Designing a nanobody against an MbcA/ParS/Xre family antitoxin

The site on this MbcA/ParS/Xre antitoxin family protein from Burkholderiales mixes nonpolar and aromatic side chains on helices with polar groups on the neighbouring loops. A binder has to cover the greasy surface while replacing the hydrogen bonds that any buried polar group gives up to water.

The target sequence: MLNSRDPKKEQLAALRAEVVRMVAESGNPEGFDPDSWLQQWLSSPNPALGNRQPDSLLDSPDGFQDVLDVLRSMQSGAYR

The starting nanobody (VHH): QVQLQESGGGLVQPGGSLRLSCAASGSIADIKEMGWYRQTPGNQRELVATINAFGIPKYADSLKGRFTISRENAENTVYLQMNSLKPEDTAIYYCKYIIGGDDGRAYDYWGQGTQVTVSS

Predicted complex (target, then binder):
């Protein structure tokens, strides 16, 4: 039986929390669904990760950190 | 490097609708923001709408409710749905992408523009 408390589930919760935080800092995001957004983002090839899907990198601490770093870089308002 | 292809402009009657598209191709690693701006002769380019990497839109106050910006991540494409068009909306519409580079800086890329004409 798969354990619902595996480390990947904890990593996914941390990524979700970062999305919620960054979106809240972007203003009032009417209609934003963090769960749907994150699922689509994790399953989509990402050029910043060499066109790998982010969810394929979550099985190691180094891969998780790479994904988290890419996610955090998406908060582009700080660079203007 | 990065190439922007705009489409969807044209001639439309007042009250009509148009949907603008702008697709990016080339070395696209890190899209920070996509947007639409418009310009009439003799005037500065003005903001219409932007959408950030999370899909959060922002609109010029005078256009909210008539125009909708959206993005398609799989195609690196931004759209502008323009409804209830008025002659005052006649302008050249430019898409703009802000893309992160390998040097850690963000760079602006502009399309060539597409004419929208709303004739009375």
């Amino acid at each position: 039986m798969l354990n619902s408390r595996d480390p990947k589930k904890e990593q996914l919760a941390a990524l979700r929390a970062e999305v919620v935080r960054m979106v809240a800092e972007s203003g009032n995001p009417e209609g934003f669904d963090p769960d749907s957004w994150l699922q689509q983002w994790l399953s989509s090839p990402n050029p910043a990760l060499g066109n790998r899907q982010p969810d394929s990198l979550l099985d190691s601490p180094d891969g998780f950190q790479d994904v988290l770093d890419v996610l955090r870089s998406m908060q582009s308002g700080a660079y203007r | 490097q990065v190439q922007l292809q705009e489409s969807g402009g044209g001639l439309v009657q007042p009250g009509g609708s148009l949907r603008l598209s702008c697709a990016a191709s080339g070395s696209i690693a890190d899209i920070k923001e996509m947007g639409w701006y418009r310009q009439t002769p003799g005037n500065q380019r003005e903001l219409v709408a932007t959408i950030n990497a999370f899909g959060i839109p922002k609109y010029a106050d005078s256009l909210k409710g008539r125009f909708t910006i959206s993005r398609e991540n799989a195609e690196n494409t931004v759209y502008l749905q323009m409804n209830s068009l008025k002659p005052e909306d006649t302008a050249i519409y430019y898409c703009k992408y802000i893309i992160g580079g390998d040097d850690g800086r963000a760079y602006d890329y502009w399309g060539q523009g597409t004419q929208v004409t709303v004739s009375s």

Residues are numbered sequentially along each chain, not by an antibody scheme, and every swap is in the nanobody. All structures and outcomes were computed, with a predicted score standing in for any assay. Each mutant was built on and compared with the current lead, initially the starting nanobody, which could not be placed on the target with confidence.

The CDR2 mutant N52Y/F54M ranked worse than the start. It replaced a small amide with a bulky phenol and an aromatic ring with a flexible thioether. Neither design had a dependable binding mode, so contacts could not explain the difference.

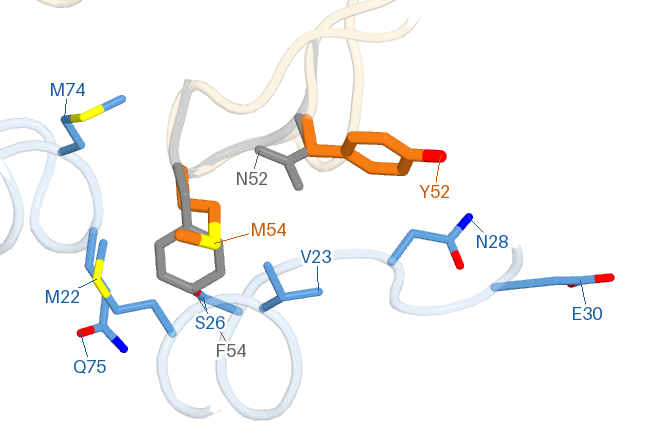
N52Y/F54M near target M22, V23, S26 and M74, with the old binder laid onto the new pose, old side chains gray, new ones orange and target residues blue. The close-ups each come from a single predicted structure, whose polar contacts are dashed; only those that persist from model to model count as bonds in the text.

D30E/F54M/K58R/I98T, spread over all three CDRs, was a poorer predicted binder. Two swaps kept their charge, while the others removed a ring and made a hydrophobic position polar. The placement remained uncertain, and no single swap could be blamed.

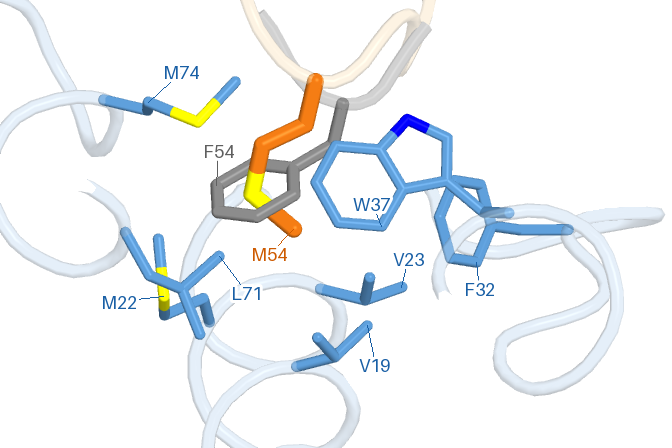
F54M beside target V19, M22, V23, F32 and W37.

A29G/D30E, in CDR1, was superior by the score and became the current lead. A confident complex now appeared, with binder G29 grazing target P47 and binder E30 resting against target M74. Glycine frees space and loosens the backbone, while glutamate reaches one methylene further than aspartate. Either could have helped the loop settle.

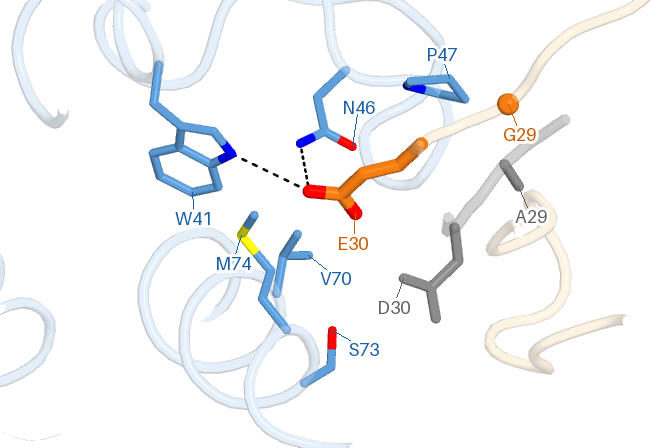
A29G/D30E near target W41, N46, P47 and M74.

E33R/F54R/I56K/K96R, again across all three CDRs, ranked far worse and had no reliable pose. In the lead, binder F54 lay against a hydrophobic patch of target V19, M22, V23, F32 and W37, with binder I56 alongside on target V23, S26 and G27. Positions 33 and 96 had no consistent contact. Burying positive charges on that patch was the likeliest cost.

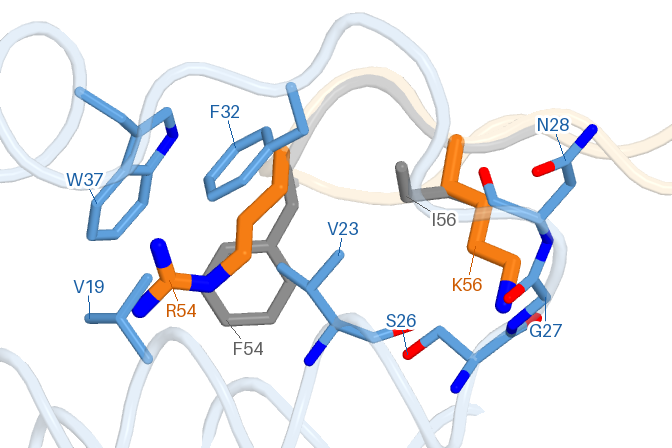
F54R and I56K laid onto the earlier design's pose, near target V19, V23, S26, F32 and W37.

With F54L/D102Q, in CDR2 and CDR3, the nanobody was predicted to bind much more weakly, and its placement became uncertain. Binder D102 had made no regular contact, which put more suspicion on F54L. Leucine is hydrophobic too, but it may not cover target F32 and W37 as a flat ring does.

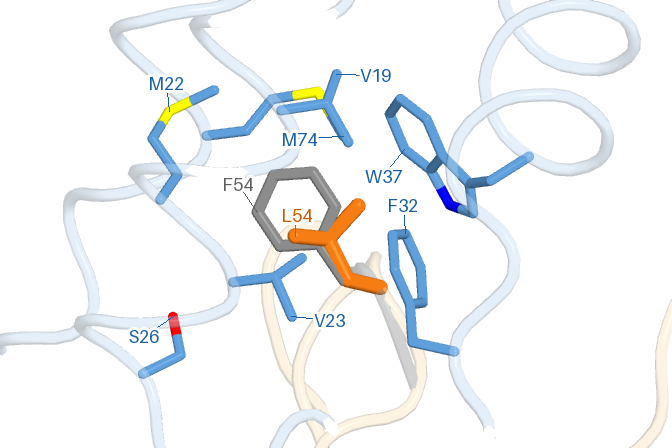
F54L laid onto the earlier design's pose, among target V19, M22, V23, F32 and W37.

E30F/I56S, in CDR1 and CDR2, was far inferior by the score, with no trustworthy complex. Phenylalanine put a rigid ring where the binder's glutamate had met target M74, and serine removed most of the hydrocarbon that had covered target V23. Either change could have unseated the nanobody.

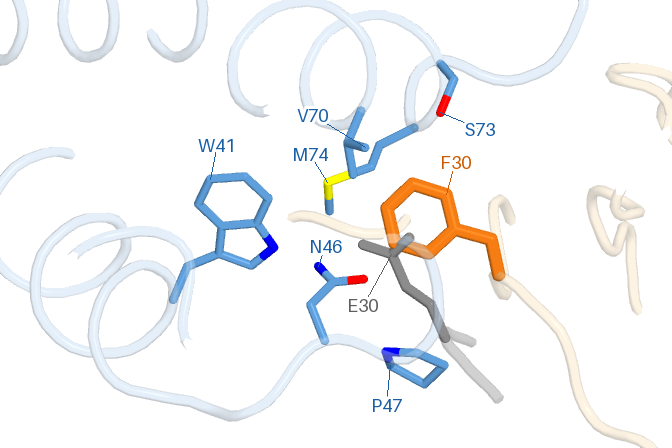
E30F near target W41, N46, P47 and M74.

The single CDR3 swap D102E was a better predicted binder and took over as the current lead. The aspartate had found no lasting partner, whereas the glutamate lay against target P47. Since the charge was unchanged, the gain plausibly came from the extra methylene reaching the proline ring.

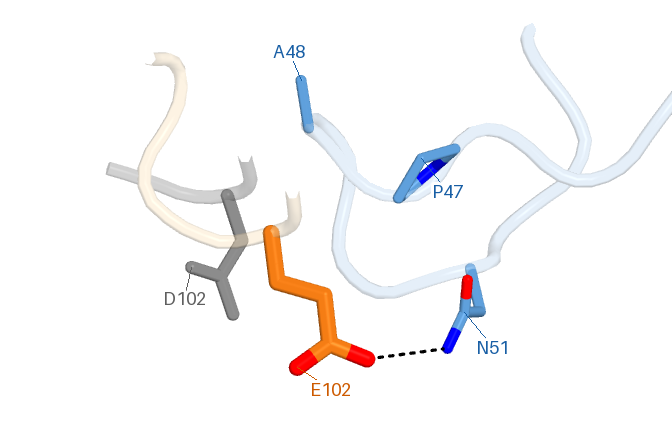
D102E beside target P47, A48 and N51.

G29E/R105Y, in CDR1 and CDR3, ranked much worse and could not be placed confidently. Binder G29 had sat just against target P47, while R105 had no persistent contact. A charged side chain may have crowded that approach or restricted the loop, although R105Y could also have contributed.

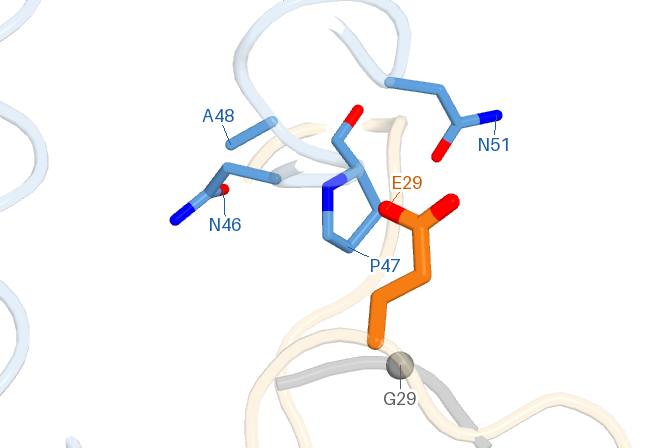
G29E laid onto the earlier design's pose, near target N46, P47, A48 and N51.

The CDR3 mutant E102D/A106G scored about level with the lead, which was kept. The shorter acid only brushed target P47 and A48, and glycine lost the alanine's faint contact with target G77 and Y79. Binder F54 also lost a contact with target M74. These contacts seemed dispensable, and the tie cast some doubt on how much the length of residue 102 mattered.

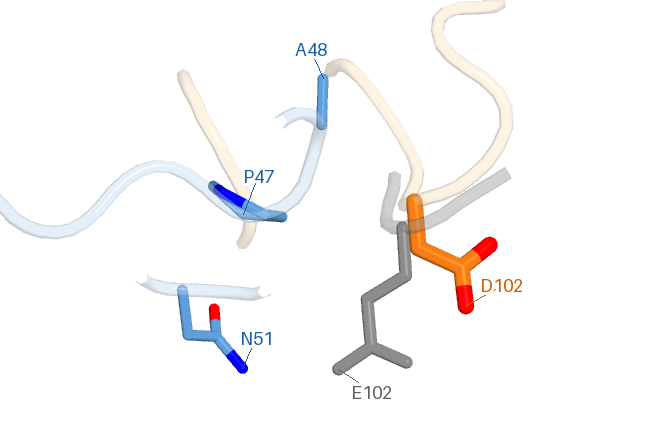
E102D beside target P47, A48 and N51.

G29W alone, in CDR1, was a far poorer predicted binder. The indole packed against target P47 and A48, where glycine had hardly made contact, and binder A53 gained target M74. However, the pose shifted, and binder E30 lost both its contact with M74 and the hydrogen bonds it had been making to target W41 and N46. The added packing apparently did not repay the displacement of those polar contacts. Together with G29E, this suggested keeping position 29 small.

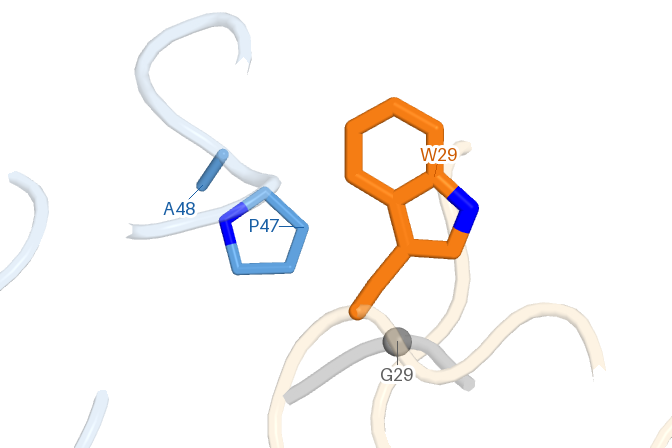
G29W near target P47 and A48, with the old binder laid onto the new pose.

K32W/P57K/I98R/D108F, involving every CDR, was predicted to bind more tightly and became the current lead. Binder K32 had hydrogen-bonded to target S73 and leaned on Y79, and the tryptophan instead covered S73 and M74. Binder I98 had no stable contact, but arginine reached the backbone of target M74 and Q75. Neither position 57 nor 108 held a contact before or after. As the pose shifted, binder K58 met target S26 and binder F54 left M74. Carbonyls at a helix end are good acceptors for arginine, and an indole suits methionine, so both were plausible contributors, though neither was tested alone.

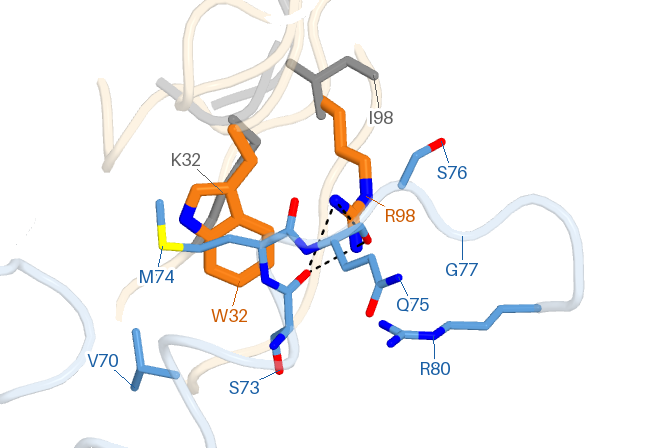
K32W and I98R near target S73, M74, Q75 and S76.

I56V/G104N, in CDR2 and CDR3, ranked worse. The binder's valine kept target S26 and G27 and picked up P29, but no longer reached V23. Where glycine had skimmed target A48 and S73, asparagine packed against V70 and hydrogen-bonded to S73, while binder E102 came off target P47. The new contacts perhaps failed to offset the lost hydrophobic cover or the reduced flexibility of CDR3.

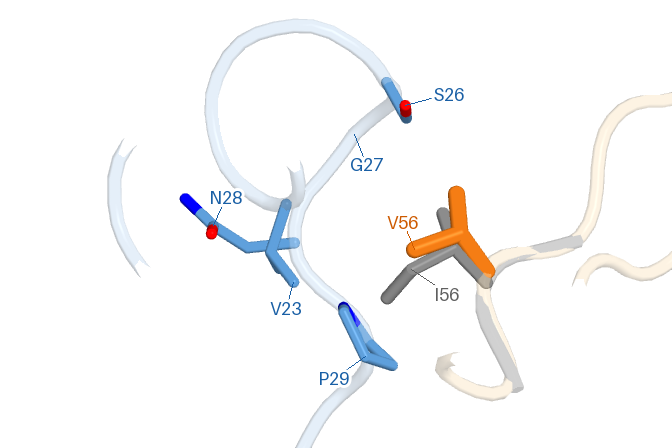
I56V beside target V23, S26, G27 and P29.

E30I/N52L/F54W/G101T, across the three CDRs, was much inferior by the score and left the pose unresolved. Nonpolar side chains could not replace the hydrogen bonds from binder E30 to target W41 and N46, or from binder N52 to target S26. Tryptophan may also have overfilled the phenylalanine's patch, and threonine replaced a glycine lightly touching target A48. These possible costs could not be separated.

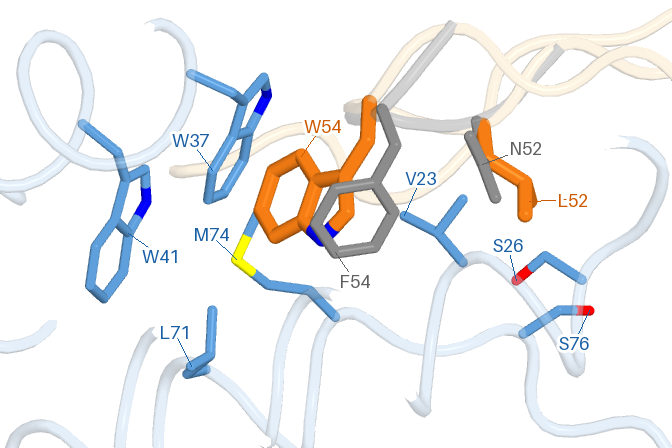
N52L and F54W laid onto the earlier design's pose, near target V23, S26, W37 and W41.

For W32V/A53Y, in CDR1 and CDR2, predicted binding was far weaker. The binder's valine touched target M74 and G77 but gave up S73. Binder A53 had made a backbone hydrogen bond to target W37, and the tyrosine instead pressed against W37, W41 and M74. The pose moved, bringing binder A106 onto target G77. A bulky ring may have wedged CDR2 out of register, and the smaller residue 32 may have covered too little.

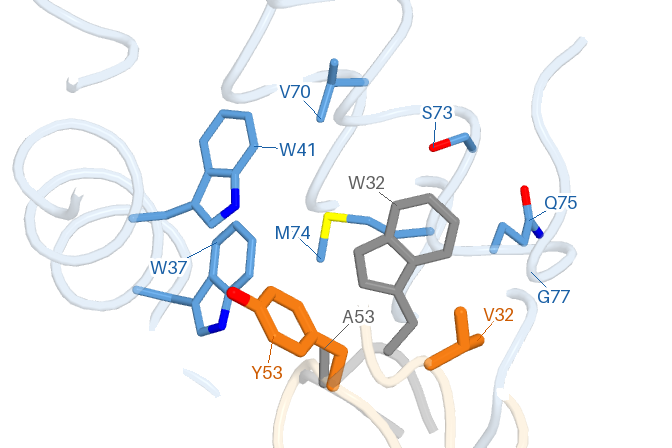
W32V/A53Y among target W37, W41, S73, M74 and G77.

E30I/F54L/R98Q/G104T, which altered each CDR, ranked far worse, and no dependable complex emerged. It removed the binder's acid at target W41 and N46, its ring on the hydrophobic patch, and its arginine at the backbone of target M74 and Q75. It also put a branched residue close to target A48 and S73. Losing several anchors together probably explained the drop.

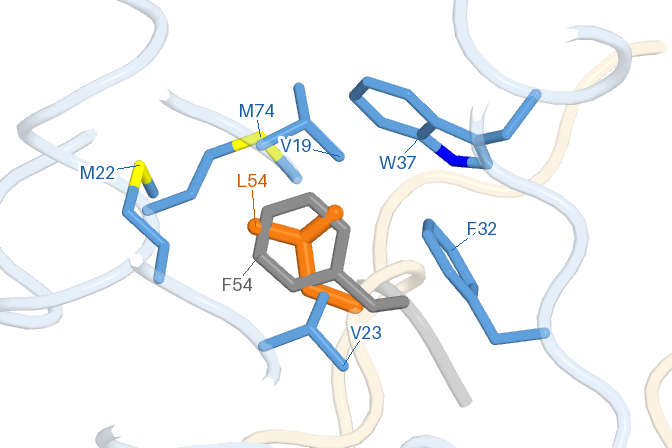
F54L among target V19, M22, V23, F32 and W37.

F54V/K58H/R98F/G104I, in CDR2 and CDR3, was a much poorer predicted binder with an uncertain placement. Valine offered far less surface to the target's hydrophobic patch, histidine replaced the lysine lying on target S26, and phenylalanine could not donate the arginine's hydrogen bonds. Isoleucine added bulk near target A48 and S73. Any of these might have contributed.

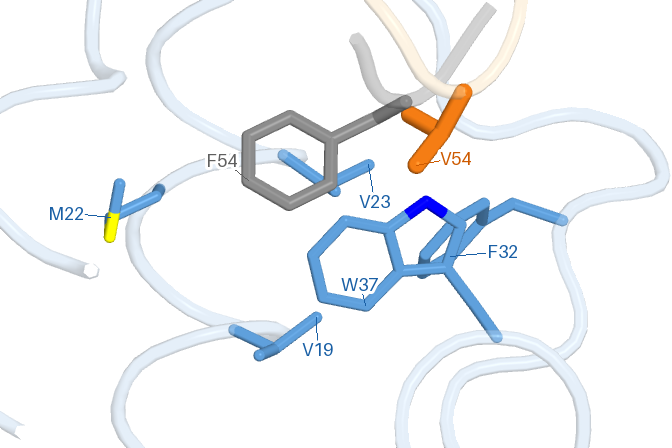
F54V laid onto the earlier design's pose, among target V19, M22, V23, F32 and W37.

E33D/G101Y, in CDR1 and CDR3, ranked better and replaced the lead. Binder residue 33 only grazed target S76 before and after, as did residue 101 with target A48. Binder K58 stopped packing against target S26, and binder E102 against P47. The contacts did not explain the improvement.

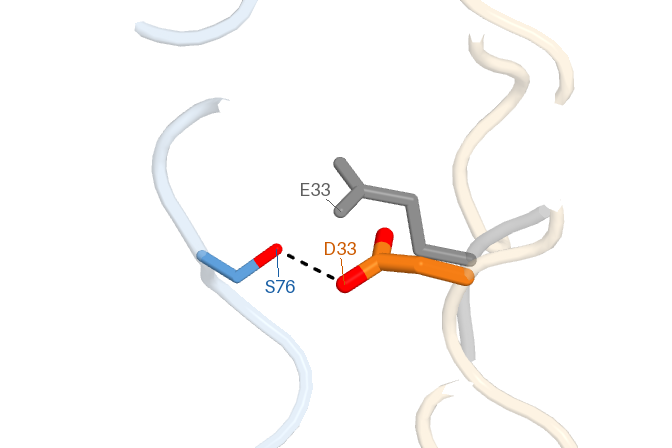
E33D beside target S76.

That mutant was the best design overall, with a confidently modelled interface, and it ranked far better than the start. It carried A29G/D30E/K32W/E33D/P57K/I98R/G101Y/D102E/D108F.

The final nanobody: QVQLQESGGGLVQPGGSLRLSCAASGSIGEIWDMGWYRQTPGNQRELVATINAFGIKKYADSLKGRFTISRENAENTVYLQMNSLKPEDTAIYYCKYRIGYEDGRAYFYWGQGTQVTVSS

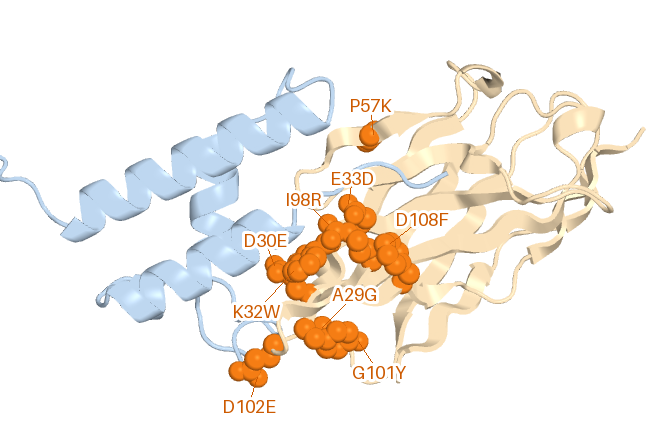
The whole final complex, with the target pale blue, the binder pale orange and side chains that differ from the start as orange spheres.

The predictions favor a hydrophobic centre held in register by hydrogen bonds. In CDR2, they favor F54 on target V19, M22, V23, F32 and W37, with I56 long enough to reach V23. Every mutant that replaced either ranked worse, although always in company with other swaps. Beside them, a small A53 kept its backbone hydrogen bond to target W37, while binder N52 and K58 hydrogen-bonded to target S26, the lysine to its backbone.

In CDR1, the predictions favor a glycine at 29, a glutamate at 30 to accept hydrogen bonds from target W41 and N46, and a broad aromatic at 32 over target S73 and M74. In CDR3, they favor a long donor such as R98, which in the final model bonded to the backbone of target S73 and M74. Binder F108 finished against target Y79, whose backbone hydrogen-bonded to framework Y37, and binder E102 lay on target A48, though the value of these final contacts was not tested.

The predictions argue against charge on the hydrophobic patch, nonpolar replacements at binder positions 30, 52 and 98, and added bulk at 29, 53 or 104. Only the warning at 29 rested on a single swap, and it showed that extra contact can come with a much poorer predicted binder when existing hydrogen bonds are displaced.